User: A lone glutamate stands out in an otherwise uncharged site on the helices, strands and loops of an ABM domain-containing protein from Actinomycetes. What does a nanobody need to bind there?

The target is: MSEVIVVATISPKPGEEQAVRDAVLKAIPQVHDEPGCGKYALHEATGDSTDLVMIERWESTEALATHGSAPALTELGKAIGGLLAGPLDVRTFTAVPAGQDDKGAI

The starting nanobody is: ELQLVESGGGLVQAGGSLTVSCAASGFTISGRIMHWSRQAPGKERELVATIFSPRLLYYADTVKGRFTISRDNAKNTLYLQMNSLKPEDTAMYYCARNFYFVEDFSYWGQGTQVTVSG

Expert: The structures and outcomes here are all computed predictions, untested by experiment. That glutamate, target Glu62, starts in a salt bridge with the binder's Lys64. CDR2 lies around target Thr61, CDR1 meets a strand, and CDR3 reaches from target Gly68 to Leu88. Numbering is sequential along each chain, and the best design at any point is the parent sequence for the next variant.

User: Would the Val102Asn variant bind better or worse than the start?

Expert: Better, by prediction, so it becomes the parent sequence. In CDR3, valine only grazes target Gly77, Gly81 and Leu88, whereas asparagine settles against Gly77. A polar side chain may suit this spot. Among other shifts, binder Asn98 gains a hydrogen bond to the backbone of target Leu88, and the Glu62 salt bridge is lost.

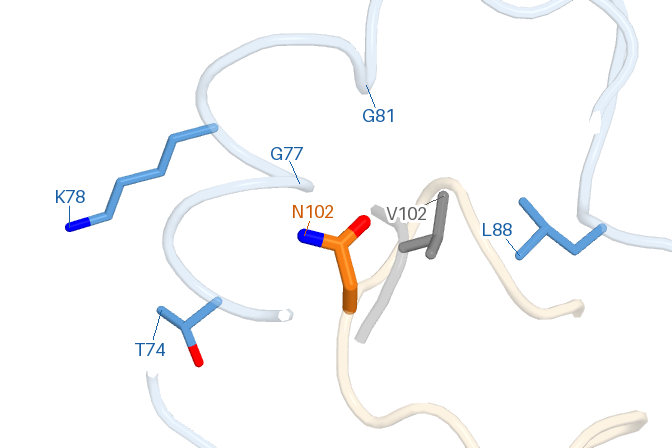
Val102Asn, with the old side chain gray, the new one orange, and target residues including Gly77, Gly81 and Leu88 blue. Here and below, any dashes link polar atoms that lie close in one sampled model; the text goes by what most predictions agree on, which may be fewer bonds.

User: What's the binding outcome of Arg32Tyr with Leu56Phe?

Expert: A predicted reduction. In CDR1, tyrosine cannot keep arginine's salt bridge to target Asp89. In CDR2, phenylalanine reaches target Thr94, but neighbouring Leu57 loses its backbone hydrogen bond to target Thr61. Either lost polar contact could be responsible.

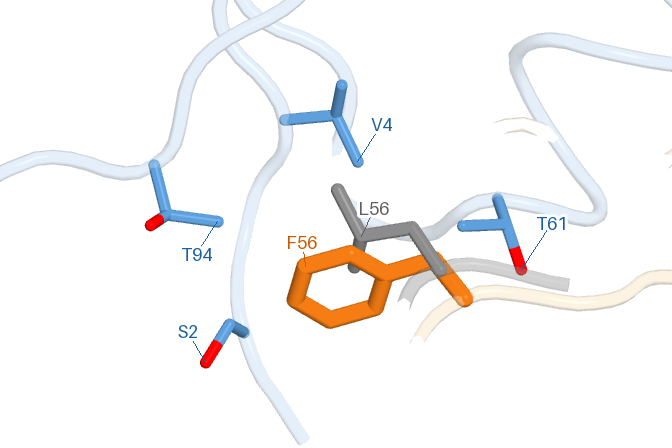
Leu56Phe beside target Val4, Thr61 and Thr94.

User: What is the expected affinity change for Asn102Ser with Asp104Ala?

Expert: A large predicted increase, and both are carried forward. Serine sits lightly by target Leu73 and Gly77. Alanine keeps aspartate's contact with target Gly81 and adds Gly77, while binder Phe105 gains target Leu73. Removing a charge beside this nonpolar patch plausibly helps, though the two mutations cannot be credited separately.

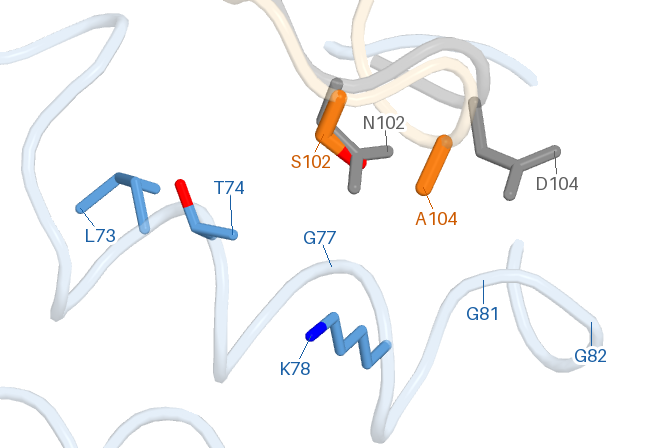
Asn102Ser and Asp104Ala near target Leu73, Gly77 and Gly81.

User: Is Phe52Tyr favourable or unfavourable for binding?

Expert: Unfavourable, as modelled. This CDR2 ring stays on target Thr61 and Leu64 but trades Ala65 for Thr92. The added hydroxyl may be awkward to accommodate against the helix.

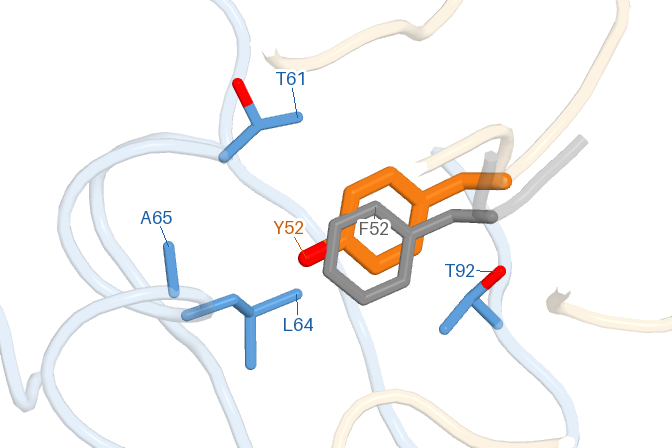
Phe52Tyr among target Thr61, Leu64, Ala65 and Thr92.

User: Would Tyr58Pro with Tyr100Met bind better or worse than the parent sequence?

Expert: Far worse, in the prediction. Proline gives up the CDR2 tyrosine's contacts with target Glu62 and Ala65. In CDR3, methionine keeps target Leu73 and Leu88 but misses Val90, and binder Asn98 loses its hydrogen bond. One or both rings probably supply packing that the replacements cannot.

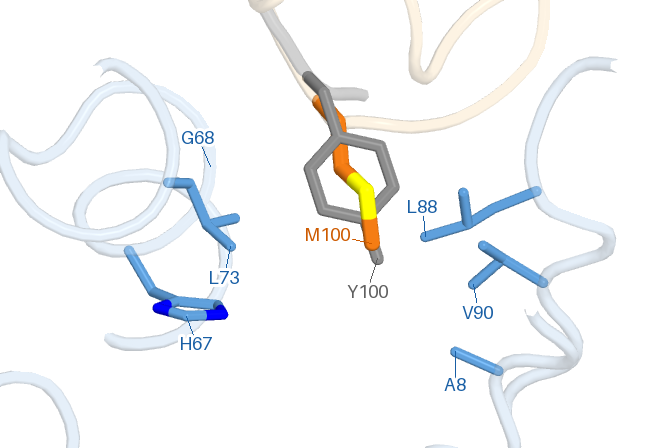
Tyr100Met with target Leu73, Leu88 and Val90.

User: What does Ile33Val do to binding?

Expert: No meaningful shift is predicted, so isoleucine stays. The shorter CDR1 side chain rests on target Thr92 instead of Val90, apparently an even trade along the strand.

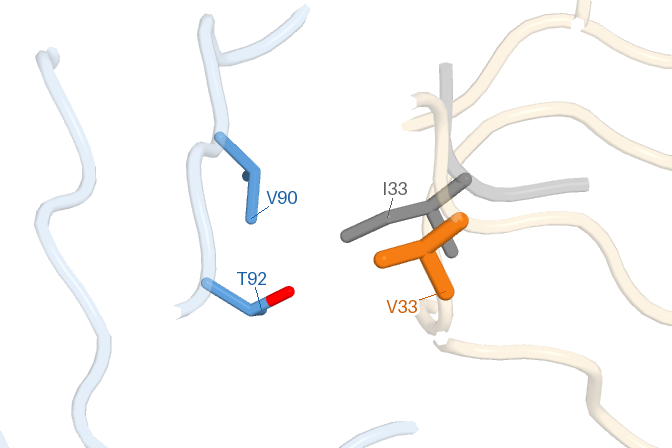
Ile33Val beside target Val90 and Thr92.

User: What affinity change is expected from Leu56Gln, Ala104Gly and Ser106Asp?

Expert: A large computed decrease. Glutamine loses leucine's contact with target Val4, and glycine lacks the methyl that lay against target Gly77 and Gly81. Aspartate, like serine, only brushes target Pro87. Binder Asn98's hydrogen bond also goes. Thinner nonpolar packing is a likely cause, but no single mutation can be blamed.

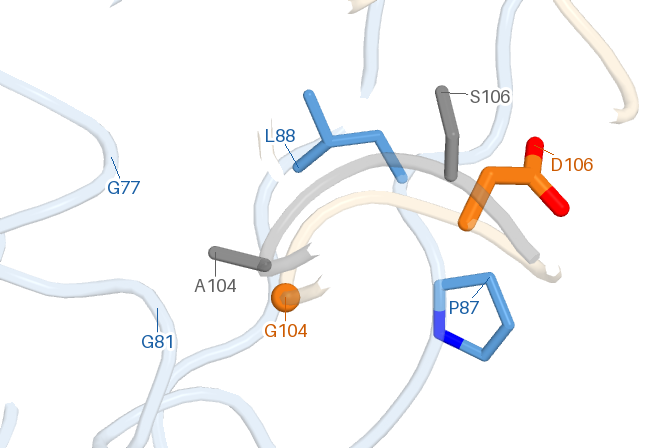
Ala104Gly and Ser106Asp near target Gly77, Gly81, Pro87 and Leu88.

User: Is the combination of Thr50Met, Leu56His and Tyr58Leu favourable or unfavourable?

Expert: Strongly unfavourable, by prediction. Methionine leans on target Ala65, which threonine hardly reaches, but binder positions 47, 52 and 58 all lose that alanine. Histidine also gives up leucine's hold on target Val4 and Thr61. One new contact seems poor compensation for loosening so much of CDR2.

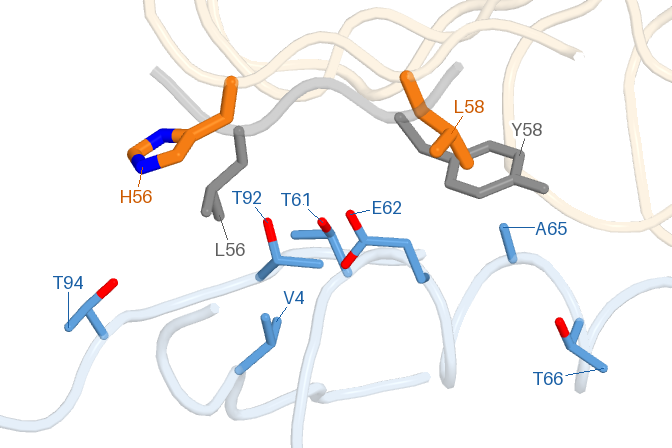
Leu56His and Tyr58Leu with target Val4, Thr61, Glu62 and Ala65.

User: Would a variant with Phe99Leu, Phe101Trp and Tyr107Ile bind better or worse?

Expert: Better, as modelled, making it the parent sequence. Leucine keeps target Leu64, Gly68 and Val90 while releasing His67. Tryptophan preserves the backbone hydrogen bond to target Gly68 and the contact with Ser69, and isoleucine lets go of target Pro87. Elsewhere, binder Tyr58 and Tyr100 gain target Thr61 and Gly68 respectively, though binder Asp61 nears the like charge of target Glu62. These mixed changes do not clearly explain the gain.

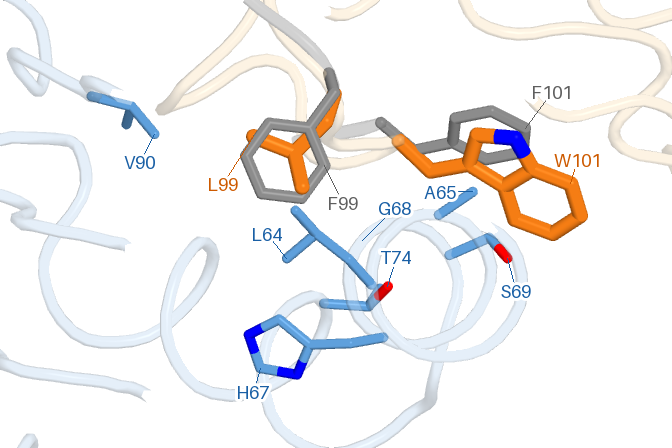
Phe99Leu and Phe101Trp near target Leu64, His67, Gly68, Ser69 and Val90.

User: What's the outcome of Phe52Tyr, Ser102Val and Ile107Tyr together?

Expert: A large reduction in predicted binding. Binder Tyr52 again swaps target Ala65 for Thr92, valine presses on target Leu73, and binder Tyr107 recovers target Pro87. Meanwhile, target Gly68 loses both its contact with binder Leu99 and its backbone hydrogen bond to binder Trp101, suggesting that CDR3 sits less well.

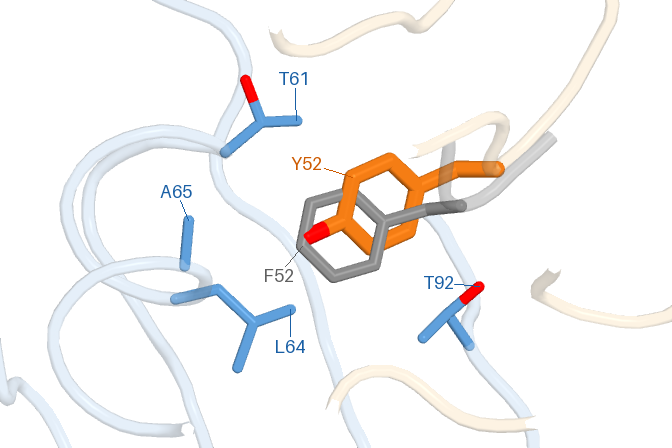
Phe52Tyr beside target Thr61, Leu64, Ala65 and Thr92.

User: How is affinity expected to change with Thr50Ile and Phe52Met?

Expert: It is expected to decrease. Isoleucine makes firmer contact with target Ala65, while methionine leaves it for Thr92, and binder Leu99 slips off target Gly68 and Val90. A flexible chain may fill this space less well than a flat ring, although isoleucine could share the blame.

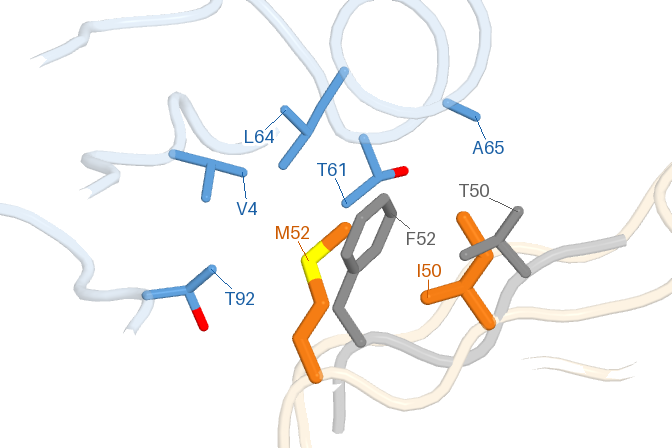
Thr50Ile and Phe52Met near target Thr61, Leu64, Ala65 and Thr92.

User: Is Phe52Tyr with Ser102Val favourable or unfavourable?

Expert: Strongly unfavourable in the prediction. Tyrosine shifts from target Ala65 to Thr92, and valine bears on target Gly77, which serine only skims. Binder Arg32 gains a salt bridge with target Asp89 but also nears the positive Arg91, while binder Leu99 loses target Gly68 and Val90. Added bulk at either position may displace the loops.

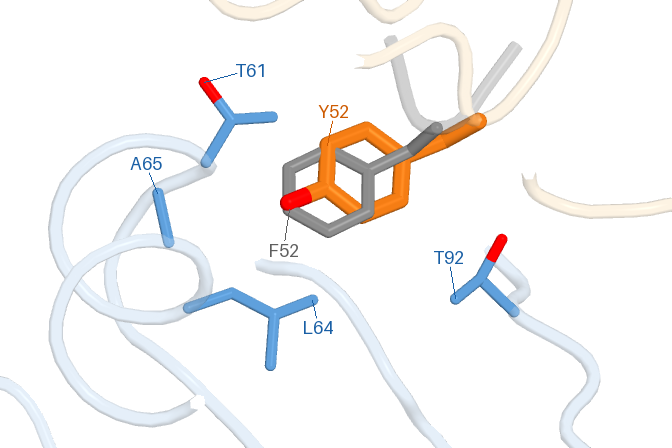
Phe52Tyr with target Thr61, Leu64, Ala65 and Thr92.

User: Would Leu99Ile, Trp101Ala and Glu103Asp bind better or worse than the parent sequence?

Expert: Far worse, as computed. Isoleucine, branched nearer the backbone, misses leucine's contact with target Val90. Alanine retains the links to target Gly68 and Ser69 but offers much less surface than tryptophan. Neither acid at binder position 103 has a lasting contact, so the other two mutations seem likelier causes.

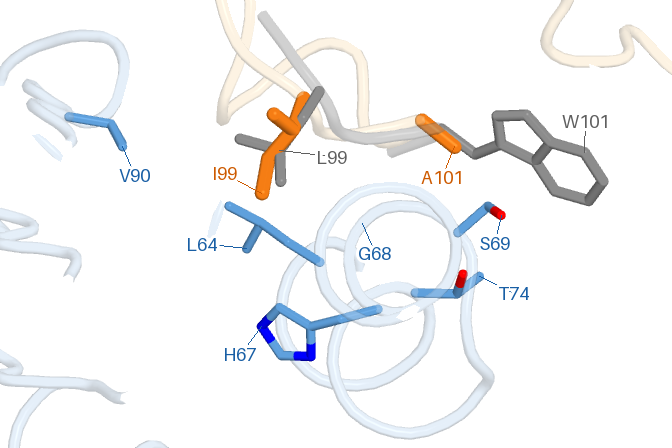
Leu99Ile and Trp101Ala near target Leu64, Gly68, Ser69 and Val90.

User: What's the outcome of Phe52Tyr alone in this parent sequence?

Expert: A large predicted reduction in binding. Tyrosine makes new hydrogen bonds to the backbone of target Thr61 and Ala65, yet binder Leu99 loses target Gly68 and Val90, and binder Tyr100 also leaves Gly68. Fitting the hydroxyl in appears to cost more in CDR3 packing than those bonds return.

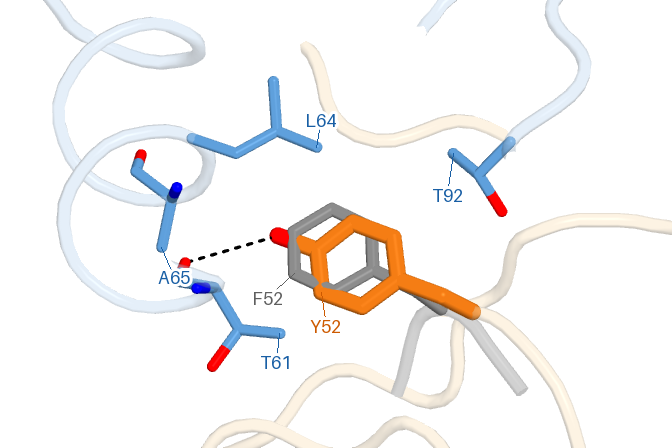
Phe52Tyr against target Thr61, Leu64, Ala65 and Thr92.

User: What is the expected affinity change for Leu99Phe?

Expert: None to speak of is predicted, and leucine stays. Phenylalanine covers the same target Leu64, Gly68 and Val90 and adds His67. This suggests that the earlier gain from three mutations owes more to binder Trp101, Ile107 or both.

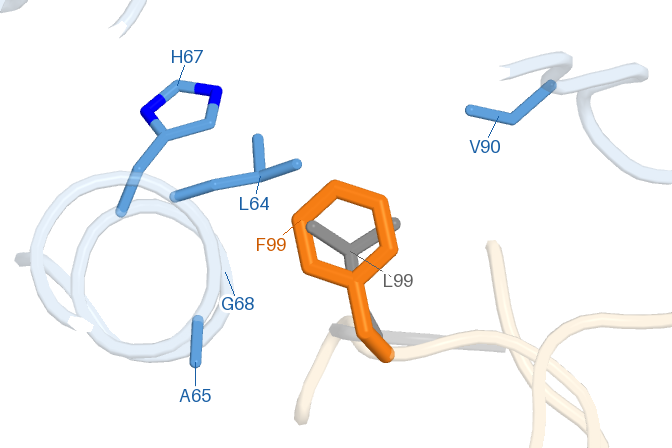
Leu99Phe among target Leu64, His67, Gly68 and Val90.

User: Is Leu99Phe favourable or unfavourable when paired with Ser102Val?

Expert: The pair is modelled as strongly unfavourable. Valine moves onto target Gly77, and phenylalanine reaches target His67 but now misses Val90. Since Leu99Phe alone looks neutral, suspicion falls on the valine.

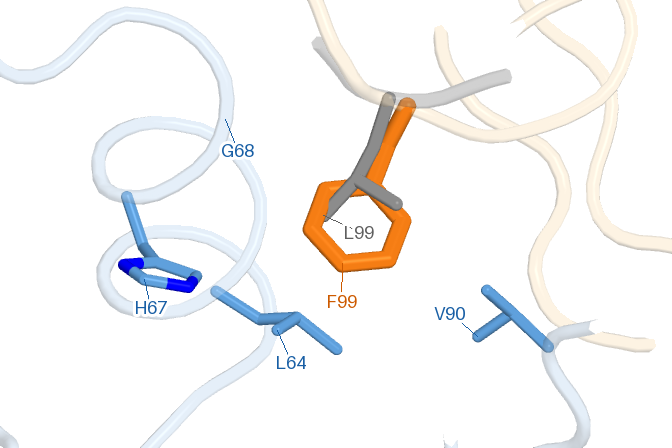
Leu99Phe beside target Leu64, His67, Gly68 and Val90.

User: Would Ile33Val bind better or worse in the current parent sequence?

Expert: Neither; predicted binding is about the same, and isoleucine is kept. Valine only skirts target Val90 and Thr92, where isoleucine rests on Val90, so that contact seems to contribute little.

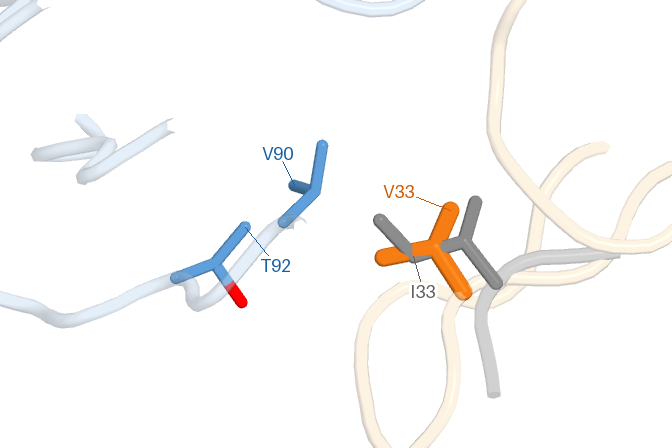
Ile33Val near target Val90 and Thr92.

User: What's the binding outcome of Ser102Val by itself?

Expert: A large predicted reduction. Serine's light touch on target Leu73, Thr74 and Gly77 becomes firm contact with Gly77. Despite gains elsewhere, including binder Arg32's salt bridge, binder Leu99 loses target Gly68 and Val90. Asparagine also meets Gly77 and outranks valine, so the trouble is probably valine's branched, nonpolar shape more than the contact itself.

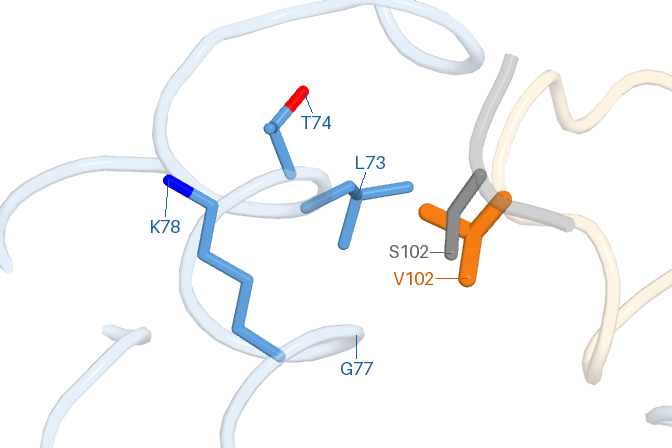
Ser102Val with target Leu73, Thr74, Gly77 and Lys78.

User: Which design comes out best overall?

Expert: The one carrying Phe99Leu, Phe101Trp, Val102Ser, Asp104Ala and Tyr107Ile, all in CDR3. It is predicted to bind far better than the start, with a confidently modelled interface.

Its sequence is: ELQLVESGGGLVQAGGSLTVSCAASGFTISGRIMHWSRQAPGKERELVATIFSPRLLYYADTVKGRFTISRDNAKNTLYLQMNSLKPEDTAMYYCARNLYWSEAFSIWGQGTQVTVSG

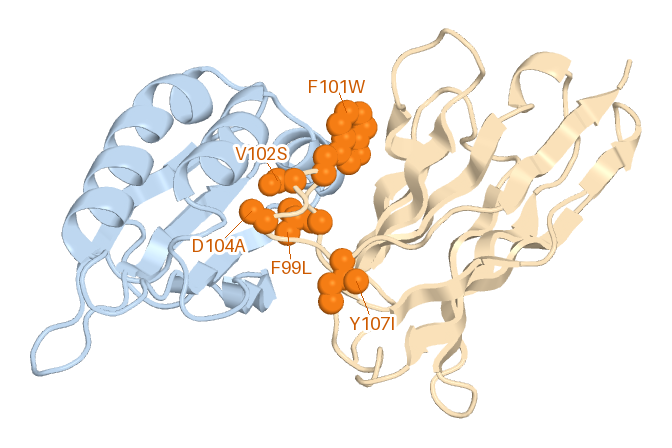
The final complex, with the target pale blue, the binder pale orange and side chains that differ from the start as orange spheres.

User: So what does this target want from a binder?

Expert: The predictions favour mostly nonpolar packing, supported by backbone hydrogen bonds from binder Leu57 and Trp101 to target Thr61 and Gly68. In CDR2, they favour plain phenylalanine at 52 against target Thr61, Leu64 and Ala65, flanked by binder Leu56 and Tyr58. In CDR3, they favour leucine or phenylalanine at 99 reaching target Val90, aromatics at 100 and 101, a small polar residue at 102 and alanine at 104. Binder Phe105, never varied, covers the target's hydrophobic patch from Leu73 to Leu88. Position 33 in CDR1 accepts isoleucine or valine.

The clearest things to avoid are tyrosine at 52 and valine at 102, each of which lowers predicted binding by itself. Replacing the binder's Leu56, stripping the rings from 58, 100 or 101, or cutting 104 to glycine also looks risky, though that evidence comes only from combined mutations.